A tyrosine stands on a loop of the target, a phage head-tail adapter protein from Bacillus, offering a ring to lean against and a hydroxyl for hydrogen bonds. Around it lie lysines, arginines and leucines. The binder is a helical miniprotein of 77 residues.

Target sequence: MRYDEKVEYLAIEYVTNEMNDKIPIEKPIGVFDSLLTPFSLQETQVYGASYTKTNVKVLCRDPQSFNARILKVENQKYEILEKRDYKKVFLFICKKVVGKNVNSN

Starting binder: NNPKTAVEIFVEVVKELTKKYPDDEDFVEDAESAAFVAKDNNMSASRLLDSARFMMADHEDREEEFISLFKEKVAQQ

This is the structural model for those sequences.
Amino acid sequence: MRYDEKVEYLAIEYVTNEMNDKIPIEKPIGVFDSLLTPFSLQETQVYGASYTKTNVKVLCRDPQSFNARILKVENQKYEILEKRDYKKVFLFICKKVVGKNVNSN
Amino acid sequence: NNPKTAVEIFVEVVKELTKKYPDDEDFVEDAESAAFVAKDNNMSASRLLDSARFMMADHEDREEEFISLFKEKVAQQ
Repeated sequence: MRYDEKVEYLAIEYVTNEMNDKIPIEKPIGVFDSLLTPFSLQETQVYGASYTKTNVKVLCRDPQSFNARILKVENQKYEILEKRDYKKVFLFICKKVVGKNVNSN
Repeated sequence: NNPKTAVEIFVEVVKELTKKYPDDEDFVEDAESAAFVAKDNNMSASRLLDSARFMMADHEDREEEFISLFKEKVAQQ
């Protein structure tokens, strides 16, 4: 029985344009089985409800995932804030990326 | 008796089964990694079940034995 989700992992690479500017691009690494897990009650008390409400922990067993900076789950983008190496599994602390364009014009 | 946390019970089950199957090196490594994650993240009982299934998915018979033993010990609290 599977209790995991398919998560897309992306790296950030920089490319140089004709103006010699370095421009970041998202480069897909792969889609790997992953387990999303919420923060514990004790962690919520330490870090605060706002932090643990907007962030999520993600487990992944594929070592290629460790190169990622961005995750995508069900049309929701997350930015990796912290990585932990547990030898046979990797844990990512991720912040939900919220697109907001209210103040741009 | 003194009630144990879900993480303490999880770690006990890892110890029991890795001692039972010491020559199954892949299982031992996966189970020990699961214990490390559980302790470092203070997981709840329901999350520990999901973690066990995730970490030991390649070990069908061991996974089922683990889940059964964990549930049994939790119920005894």

That tyrosine, the target's Tyr86, faces the binder's helix 2, while helix 3 lies over the target's Tyr3, Leu35 and Arg61. Each candidate makes substitutions in the running best, initially the starting binder, and is compared with it. All structures and outcomes here are model predictions, untested by experiment.

## Candidate 1

Ser33, in the binder's helix 2, hydrogen-bonds to the backbone of the target's Tyr86 and rests against Lys88. The binder's loop residue Asn42 hydrogen-bonds to the target's Gln42. What do Ser33Glu and Asn42Asp do?

Predicted binding is far weaker, and the model cannot place the binder reliably. Acids might seem to suit this basic surface, but glutamate may be too long for a spot so near the target's backbone.

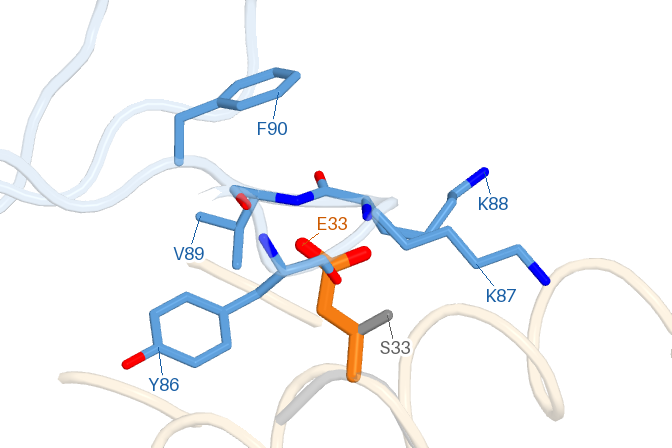
Ser33Glu laid onto the earlier pose near the target's Tyr86 and Lys88, with the old side chain gray, the new one orange and target residues blue. Here and below, any dashes link polar atoms that lie close in one sampled model; some don't hold up in repeat predictions, and the text doesn't count them.

## Candidate 2

The binder's Asp50, in helix 3, lies against the target's Tyr3 and Leu35. What happens with Asp50Phe and Ser33Tyr, which replaces the serine beside the Tyr86 loop?

The pair gives much weaker predicted binding, with no dependable pose. Either ring could crowd a space that held a short side chain.

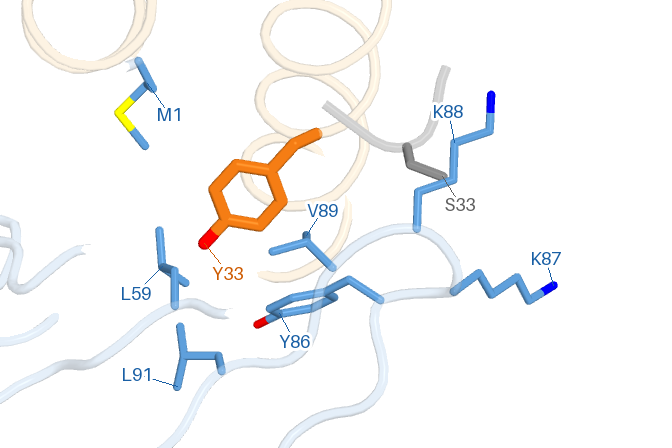
Ser33Tyr with the target's Leu59, Tyr86 and Lys88.

## Candidate 3

Asn41, in helix 2, hydrogen-bonds to the target's Lys57, Arg84 and Tyr86, while Met55, in helix 3, touches the target's Val89. How do Asn41Tyr and Met55Gln fare?

Predicted binding is about the same, and the running best stays. Tyr41 keeps a backbone hydrogen bond to Lys57 and leans on Lys57 and the target's Leu91; Gln55 still reaches Val89. The new packing may offset the lost hydrogen bonds.

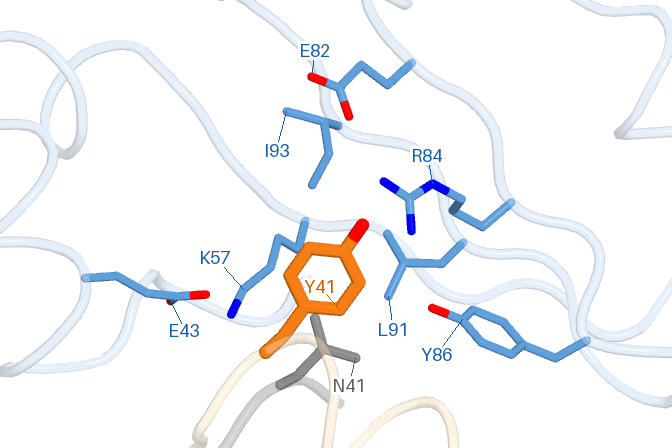
Asn41Tyr among the target's Lys57, Arg84, Tyr86 and Leu91.

## Candidate 4

Phe36, in helix 2, rests on the target's Tyr86, and Asp50 on the target's Tyr3 and Leu35. What comes of Phe36Ala with Asp50Asn?

Predicted binding is stronger, and this becomes the running best. Both new residues keep their partners, and the binder's Arg47 gains a hydrogen bond to the backbone of the target's Pro38. The ring at 36 appears dispensable, and a neutral amide may suit Leu35 better than a charge, though neither substitution is tested alone.

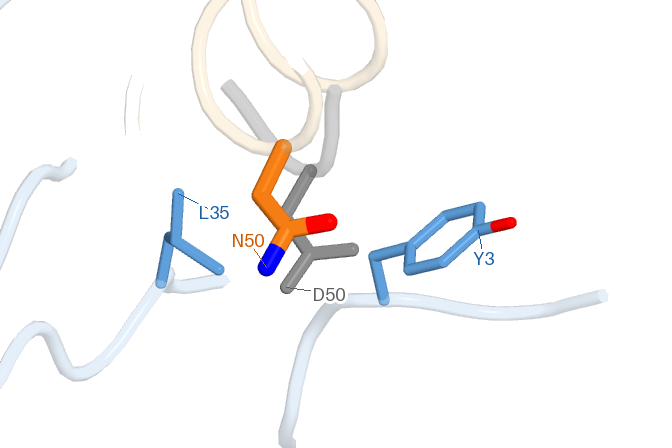
Asp50Asn beside the target's Tyr3 and Leu35.

## Candidate 5

Asp40, in helix 2, touches and hydrogen-bonds to the target's Tyr86. Asp58, in the loop after helix 3, forms a salt bridge with the target's Arg61. What is the effect of Asp40Asn and Asp58Glu?

Conservative as they look, they leave predicted binding far weaker and the pose uncertain. Position 40 may need its charge near the target's basic residues, or the longer glutamate may misplace its carboxylate.

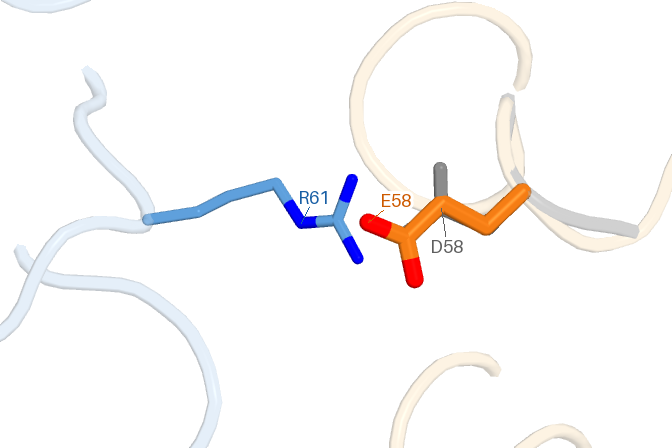
Asp58Glu laid onto the earlier pose beside the target's Arg61.

## Candidate 6

Asp30, in helix 2, forms salt bridges with the target's Arg61 and Lys88, and Asp58 also pairs with Arg61. Where do Asp30Gly and Asp58Ile lead?

They lead to much weaker predicted binding. Gly30 only grazes Lys88, Ile58 hardly reaches Arg61, and the binder's Asn41 loses its bonds to Arg84 and Tyr86. New contacts, including a salt bridge from the binder's Asp26 to Lys88, apparently cannot replace the acids around Arg61. Glycine may also loosen the helix.

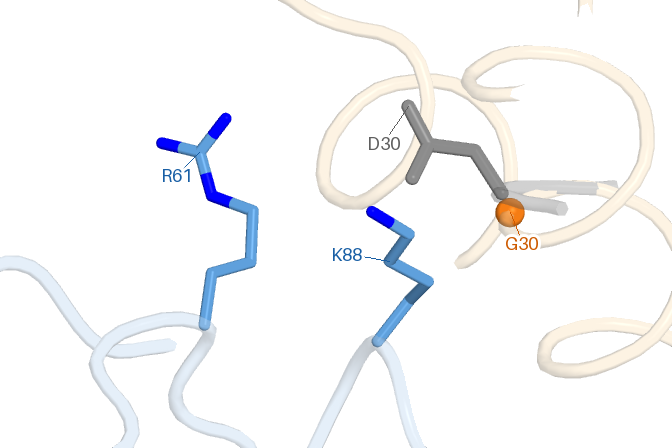
Asp30Gly near the target's Arg61 and Lys88.

## Candidate 7

Glu29, in helix 2, lies along the target's Lys88 and pairs with its charge. Met55 now contacts the target's Arg61 and Val89. How does the binder respond to Glu29Ile and Met55Leu?

Binding is predicted to be far weaker. Leu55 keeps methionine's partners and Ile29 still meets Lys88, but the salt bridge is gone, and the binder's Ser33 loses its hold on Lys88. Glutamate may help position that lysine, though branching at 55 could also matter.

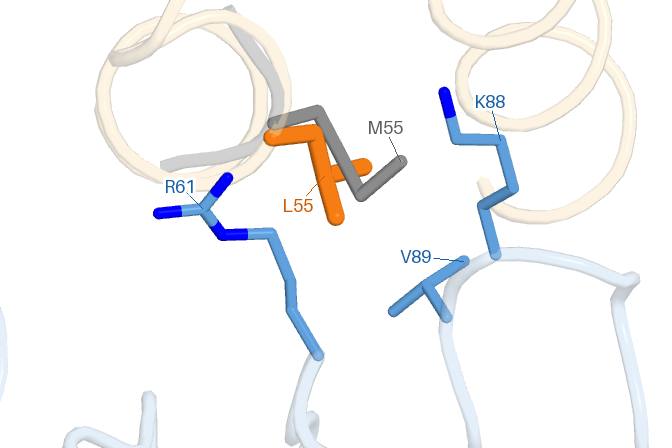
Met55Leu among the target's Arg61, Lys88 and Val89.

## Candidate 8

Phe54, in helix 3, nestles among the target's Asp4, Asp33 to Leu35, and Leu59 to Arg61. The binder's Asn50 touches Tyr3 and Leu35, and its loop residue Ala57 has no steady partner. What follows from Asn50Ile, Phe54His and Ala57Gly?

A large drop in predicted binding follows. Ile50 keeps the same neighbours and Gly57 brushes the target's Met1. His54 hydrogen-bonds to Asp4 and, through its backbone, to Arg61, but leaves Asp33, Leu59 and Cys60. The smaller, polar ring probably fills this pocket less well.

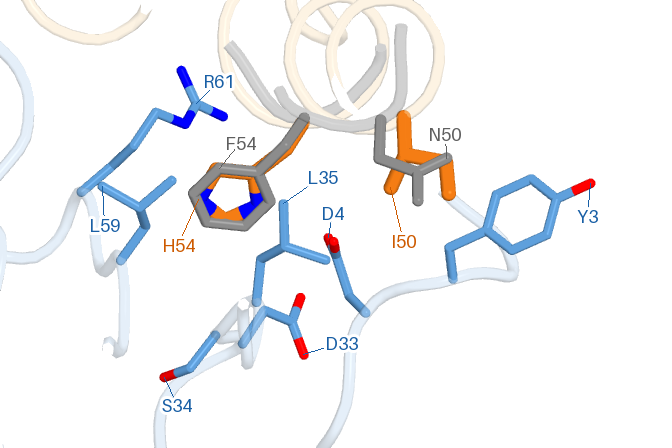
Phe54His and Asn50Ile with the target's Tyr3, Asp4, Leu35, Leu59 and Arg61.

## Candidate 9

The binder's Ser33 now hydrogen-bonds to the backbone of both Tyr86 and Lys88 on the target, while Asn50 sits against Tyr3 and Leu35. What about Ser33Met with Asn50Leu?

No trustworthy pose emerges, and predicted binding is far weaker. Methionine has no hydroxyl for those bonds and needs more room than serine. Leucine may share the blame, since every hydrophobic replacement at 50 so far has accompanied a loss.

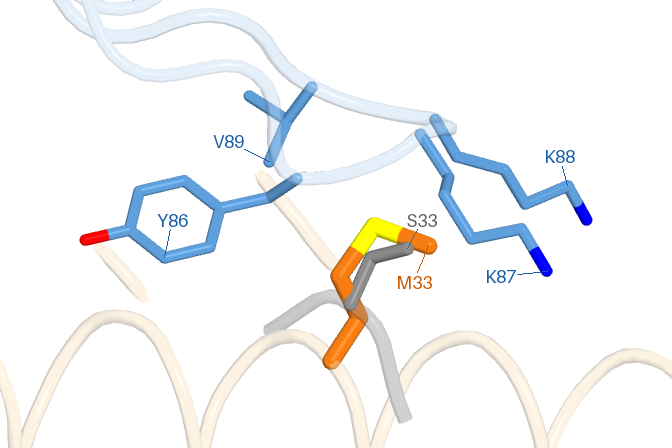
Ser33Met beside the target's loop from Tyr86 to Val89.

## Candidate 10

The binder's Asn42 now lacks a steady partner. Arg47, in helix 3, touches the target's Pro38 and hydrogen-bonds to its backbone. What do Asn42His and Arg47Pro bring?

They bring stronger predicted binding, and both are carried forward. His42 meets the target's Gln42, and Pro47 keeps the contact with Pro38. The binder's Phe54 gains a backbone hydrogen bond to Arg61, and its Met55 reaches Lys88. The pair may seat helix 3 better, making the arginine's bond expendable.

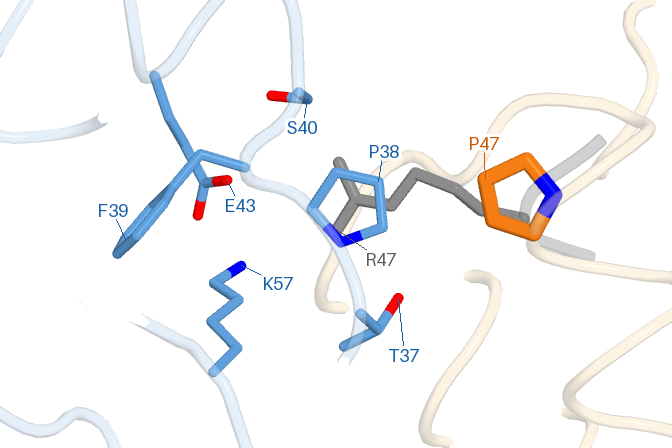
Arg47Pro near the target's Thr37, Pro38 and Phe39.

## Candidate 11

Ser33 binds the backbone of the target's Tyr86 loop, and Asn41 links the target's Lys57, Arg84 and Tyr86. What results from Ser33Asn and Asn41Gly?

The model predicts much weaker binding. Asn33 keeps the bond to Tyr86 but loses Lys88, and Gly41 only skims the target's Ser40 and Lys57. The binder's Pro47 also leaves Pro38. Unlike tyrosine earlier, glycine offers no packing in exchange for the lost bonds, and even asparagine may be too large at 33.

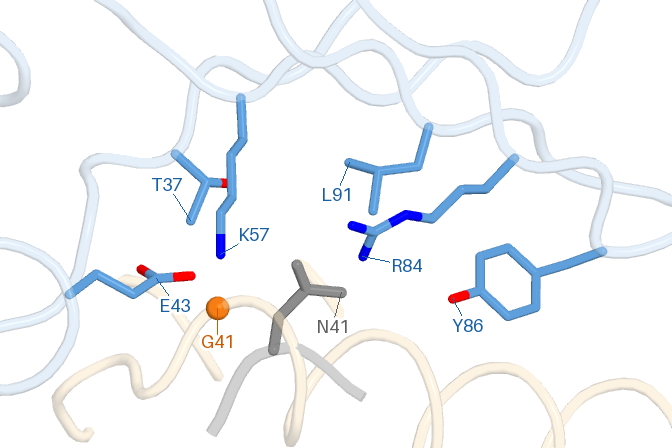
Asn41Gly with the target's Lys57, Arg84 and Tyr86.

## Candidate 12

Ser51, in helix 3, lightly touches the target's Leu35 and Leu59. The binder's Ala57 grazes Arg61, and Glu63, in helix 4, has no lasting target contact. How do Ser51Leu, Ala57Val and Glu63Lys compare?

Predicted binding is stronger, so all three join the running best. Leu51 and Val57 make only faint contacts, Lys63 no steady one, and the binder's Arg53 gains a backbone hydrogen bond to the target's Tyr3. These contacts explain little, though leucine may steady the helix and suit the neighbouring leucines.

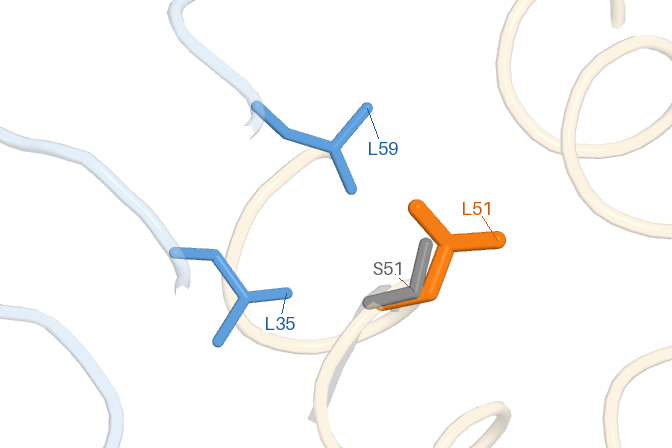
Ser51Leu near the target's Leu35 and Leu59.

## Candidate 13

The binder's loop residue Met43 brushes the target's Thr37, Pro47 rests on Pro38, and Phe54 fills its pocket, now including Tyr3. What happens with Met43Phe, Pro47Arg and Phe54Trp?

Predicted binding is weaker. Phe43 settles against Thr37 and Arg47 retains Pro38. Trp54 reaches the target's Val89 but leaves Tyr3 and Asp33, while the binder's Asn50 loses Leu35 and its Asp30 loses the salt bridge to Lys88. The larger ring may displace its neighbours, though giving up proline could contribute.

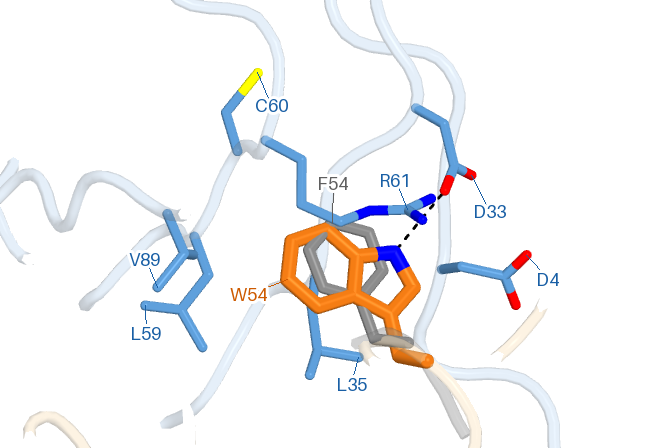
Phe54Trp among the target's Asp4, Leu35, Leu59, Arg61 and Val89.

## Candidate 14

The binder's Asp40 binds the target's Tyr86 and now forms a salt bridge with Arg84, beside Asn41 and its hydrogen bonds. What do Asp40Phe and Asn41Asp do together?

Together they give weaker predicted binding. Phe40 touches Tyr86, and Asp41 takes over the Arg84 salt bridge, keeps a backbone bond to Lys57 and meets Leu91. Neither hydrogen-bonds to Tyr86, and the binder's Asp30 and Asp58 lose their salt bridges. Moving the charge along the helix apparently fails to preserve the network.

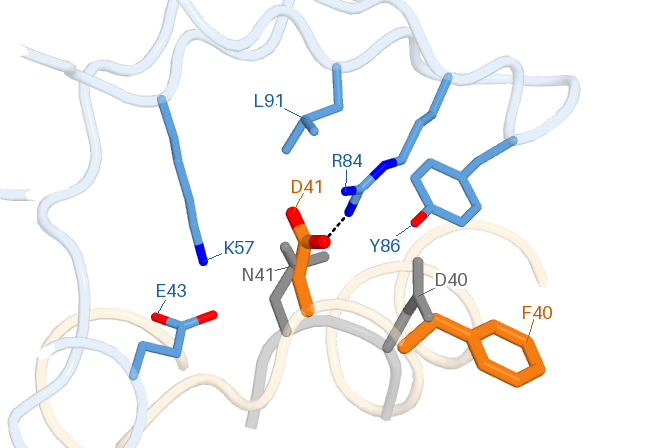
Asn41Asp and Asp40Phe with the target's Lys57, Arg84, Tyr86 and Leu91.

## Candidate 15

Val37, in helix 2, sits against the target's Leu59 and Tyr86, and the binder's Leu51 lies at the edge of Leu35 and Leu59. What is the outcome of Val37Thr and Leu51Asp?

Predicted binding is far weaker, with no settled pose. Both put polar groups beside Leu59, where they would probably shed water without finding partners.

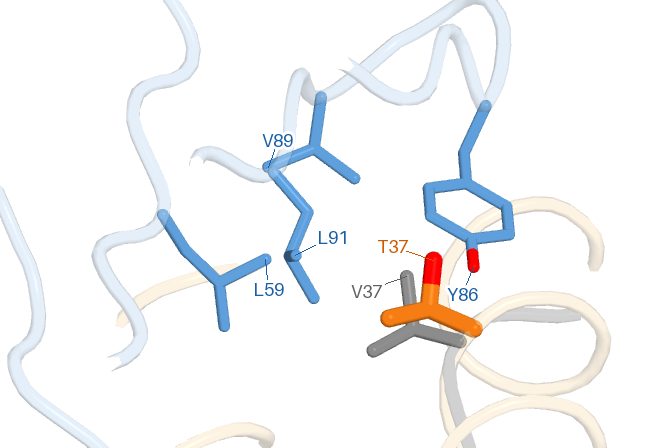
Val37Thr laid onto the earlier pose near the target's Leu59, Tyr86 and Leu91.

## Candidate 16

The binder's His42 touches the target's Gln42, and Met55 spans the target's Arg61, Lys88 and Val89. How do His42Tyr and Met55Tyr fare?

This pair has much weaker predicted binding. Tyr42 adds contact with the target's Glu43, but Tyr55 keeps only Val89. The binder's Ser33 loses its bond to Lys88, and its Val37 leaves Leu59. A rigid ring may fit poorly where flexible methionine and glutamine are accommodated.

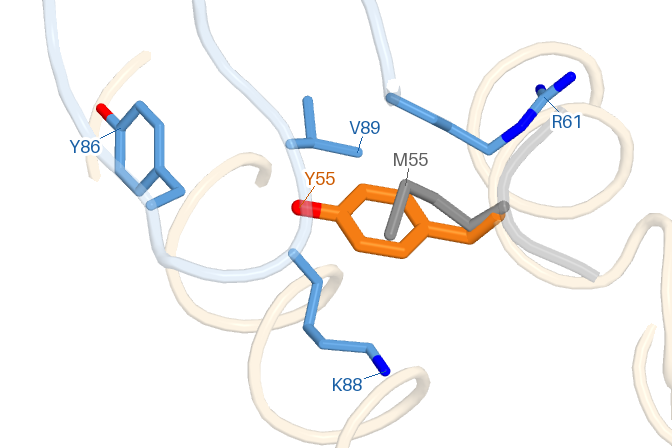
Met55Tyr with the target's Arg61, Lys88 and Val89.

## Candidate 17

In helix 3, Pro47 rests on the target's Pro38, and Arg53 lies against the target's Tyr3 with a backbone hydrogen bond to it. What comes of Pro47Ile and Arg53His?

Predicted binding is essentially unchanged, so neither is kept. Ile47 touches Pro38 and the target's Thr37, while His53 stays against Tyr3 without the bond. The binder's Asn41 loses its bond to Tyr86, and its Asp58 the salt bridge to Arg61. Added packing may balance these losses.

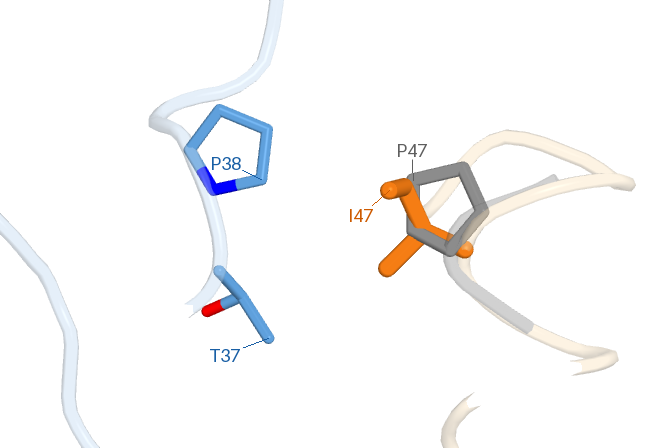
Pro47Ile beside the target's Thr37 and Pro38.

## Candidate 18

The binder's Val37 contacts the target's Leu59 and Tyr86, Asp40 binds Arg84 and Tyr86, and His42 touches Gln42. What follows from Val37Phe, Asp40Trp and His42Asp?

Predicted binding falls sharply. Phe37 adds the target's Leu91, Trp40 keeps only nonpolar contact with Tyr86, and Asp42 scarcely reaches the target's Ser40 and Gln42. The binder's Ala36 leaves Tyr86, and its Asn41 loses the bonds to Arg84 and Tyr86. The bulky rings probably pry this polar network apart.

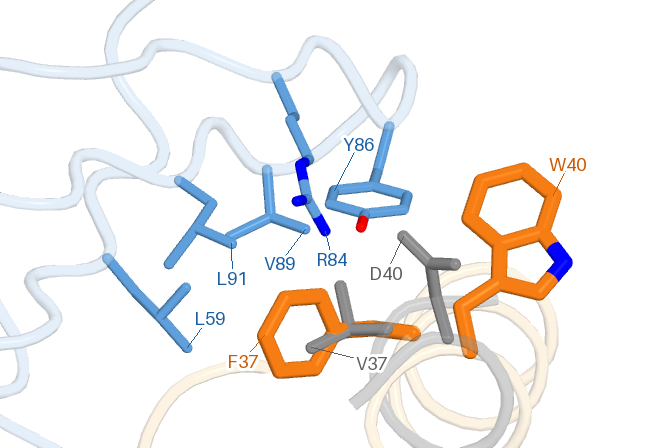
Val37Phe and Asp40Trp among the target's Leu59, Arg84, Tyr86 and Leu91.

## What this target wants

The best design is candidate 12, carrying Phe36Ala, Asn42His, Arg47Pro, Asp50Asn, Ser51Leu, Ala57Val and Glu63Lys. Its predicted binding is far stronger than the starting binder's, and its modelled interface is confident.

Final binder: NNPKTAVEIFVEVVKELTKKYPDDEDFVEDAESAAAVAKDNHMSASPLLNLARFMMVDHEDRKEEFISLFKEKVAQQ

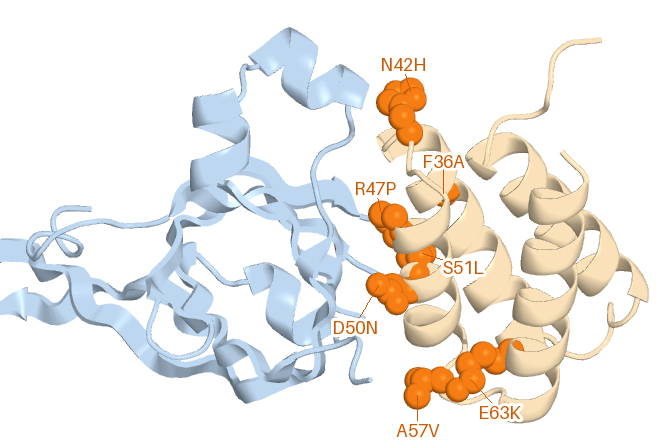
The final complex, with the target pale blue, the binder pale orange and side chains that differ from the start as orange spheres.

Because substitutions always come in groups, preferences at single positions remain inferences. On helix 2, the predictions favor a small serine at 33 against the backbone of the target's Tyr86 and Lys88, valine at 37 against Leu59, and aspartate at 40 with asparagine at 41 to engage Arg84 and Tyr86. Alanine suffices at 36, and tyrosine appears tolerable at 41. Acids at 29, 30 and 58 complement the target's Lys88 and Arg61.

On helix 3, they favor phenylalanine at 54 in the pocket by the target's Leu35 and Leu59, flexible methionine at 55, asparagine at 50 and leucine at 51. Proline or isoleucine can meet the target's Pro38 from position 47, and histidine at 42 reaches Gln42.

The predictions argue against enlarging Ser33, stripping away the acids, placing polar groups at 37 and 51, and forcing bulky rings into 37, 40 or 55.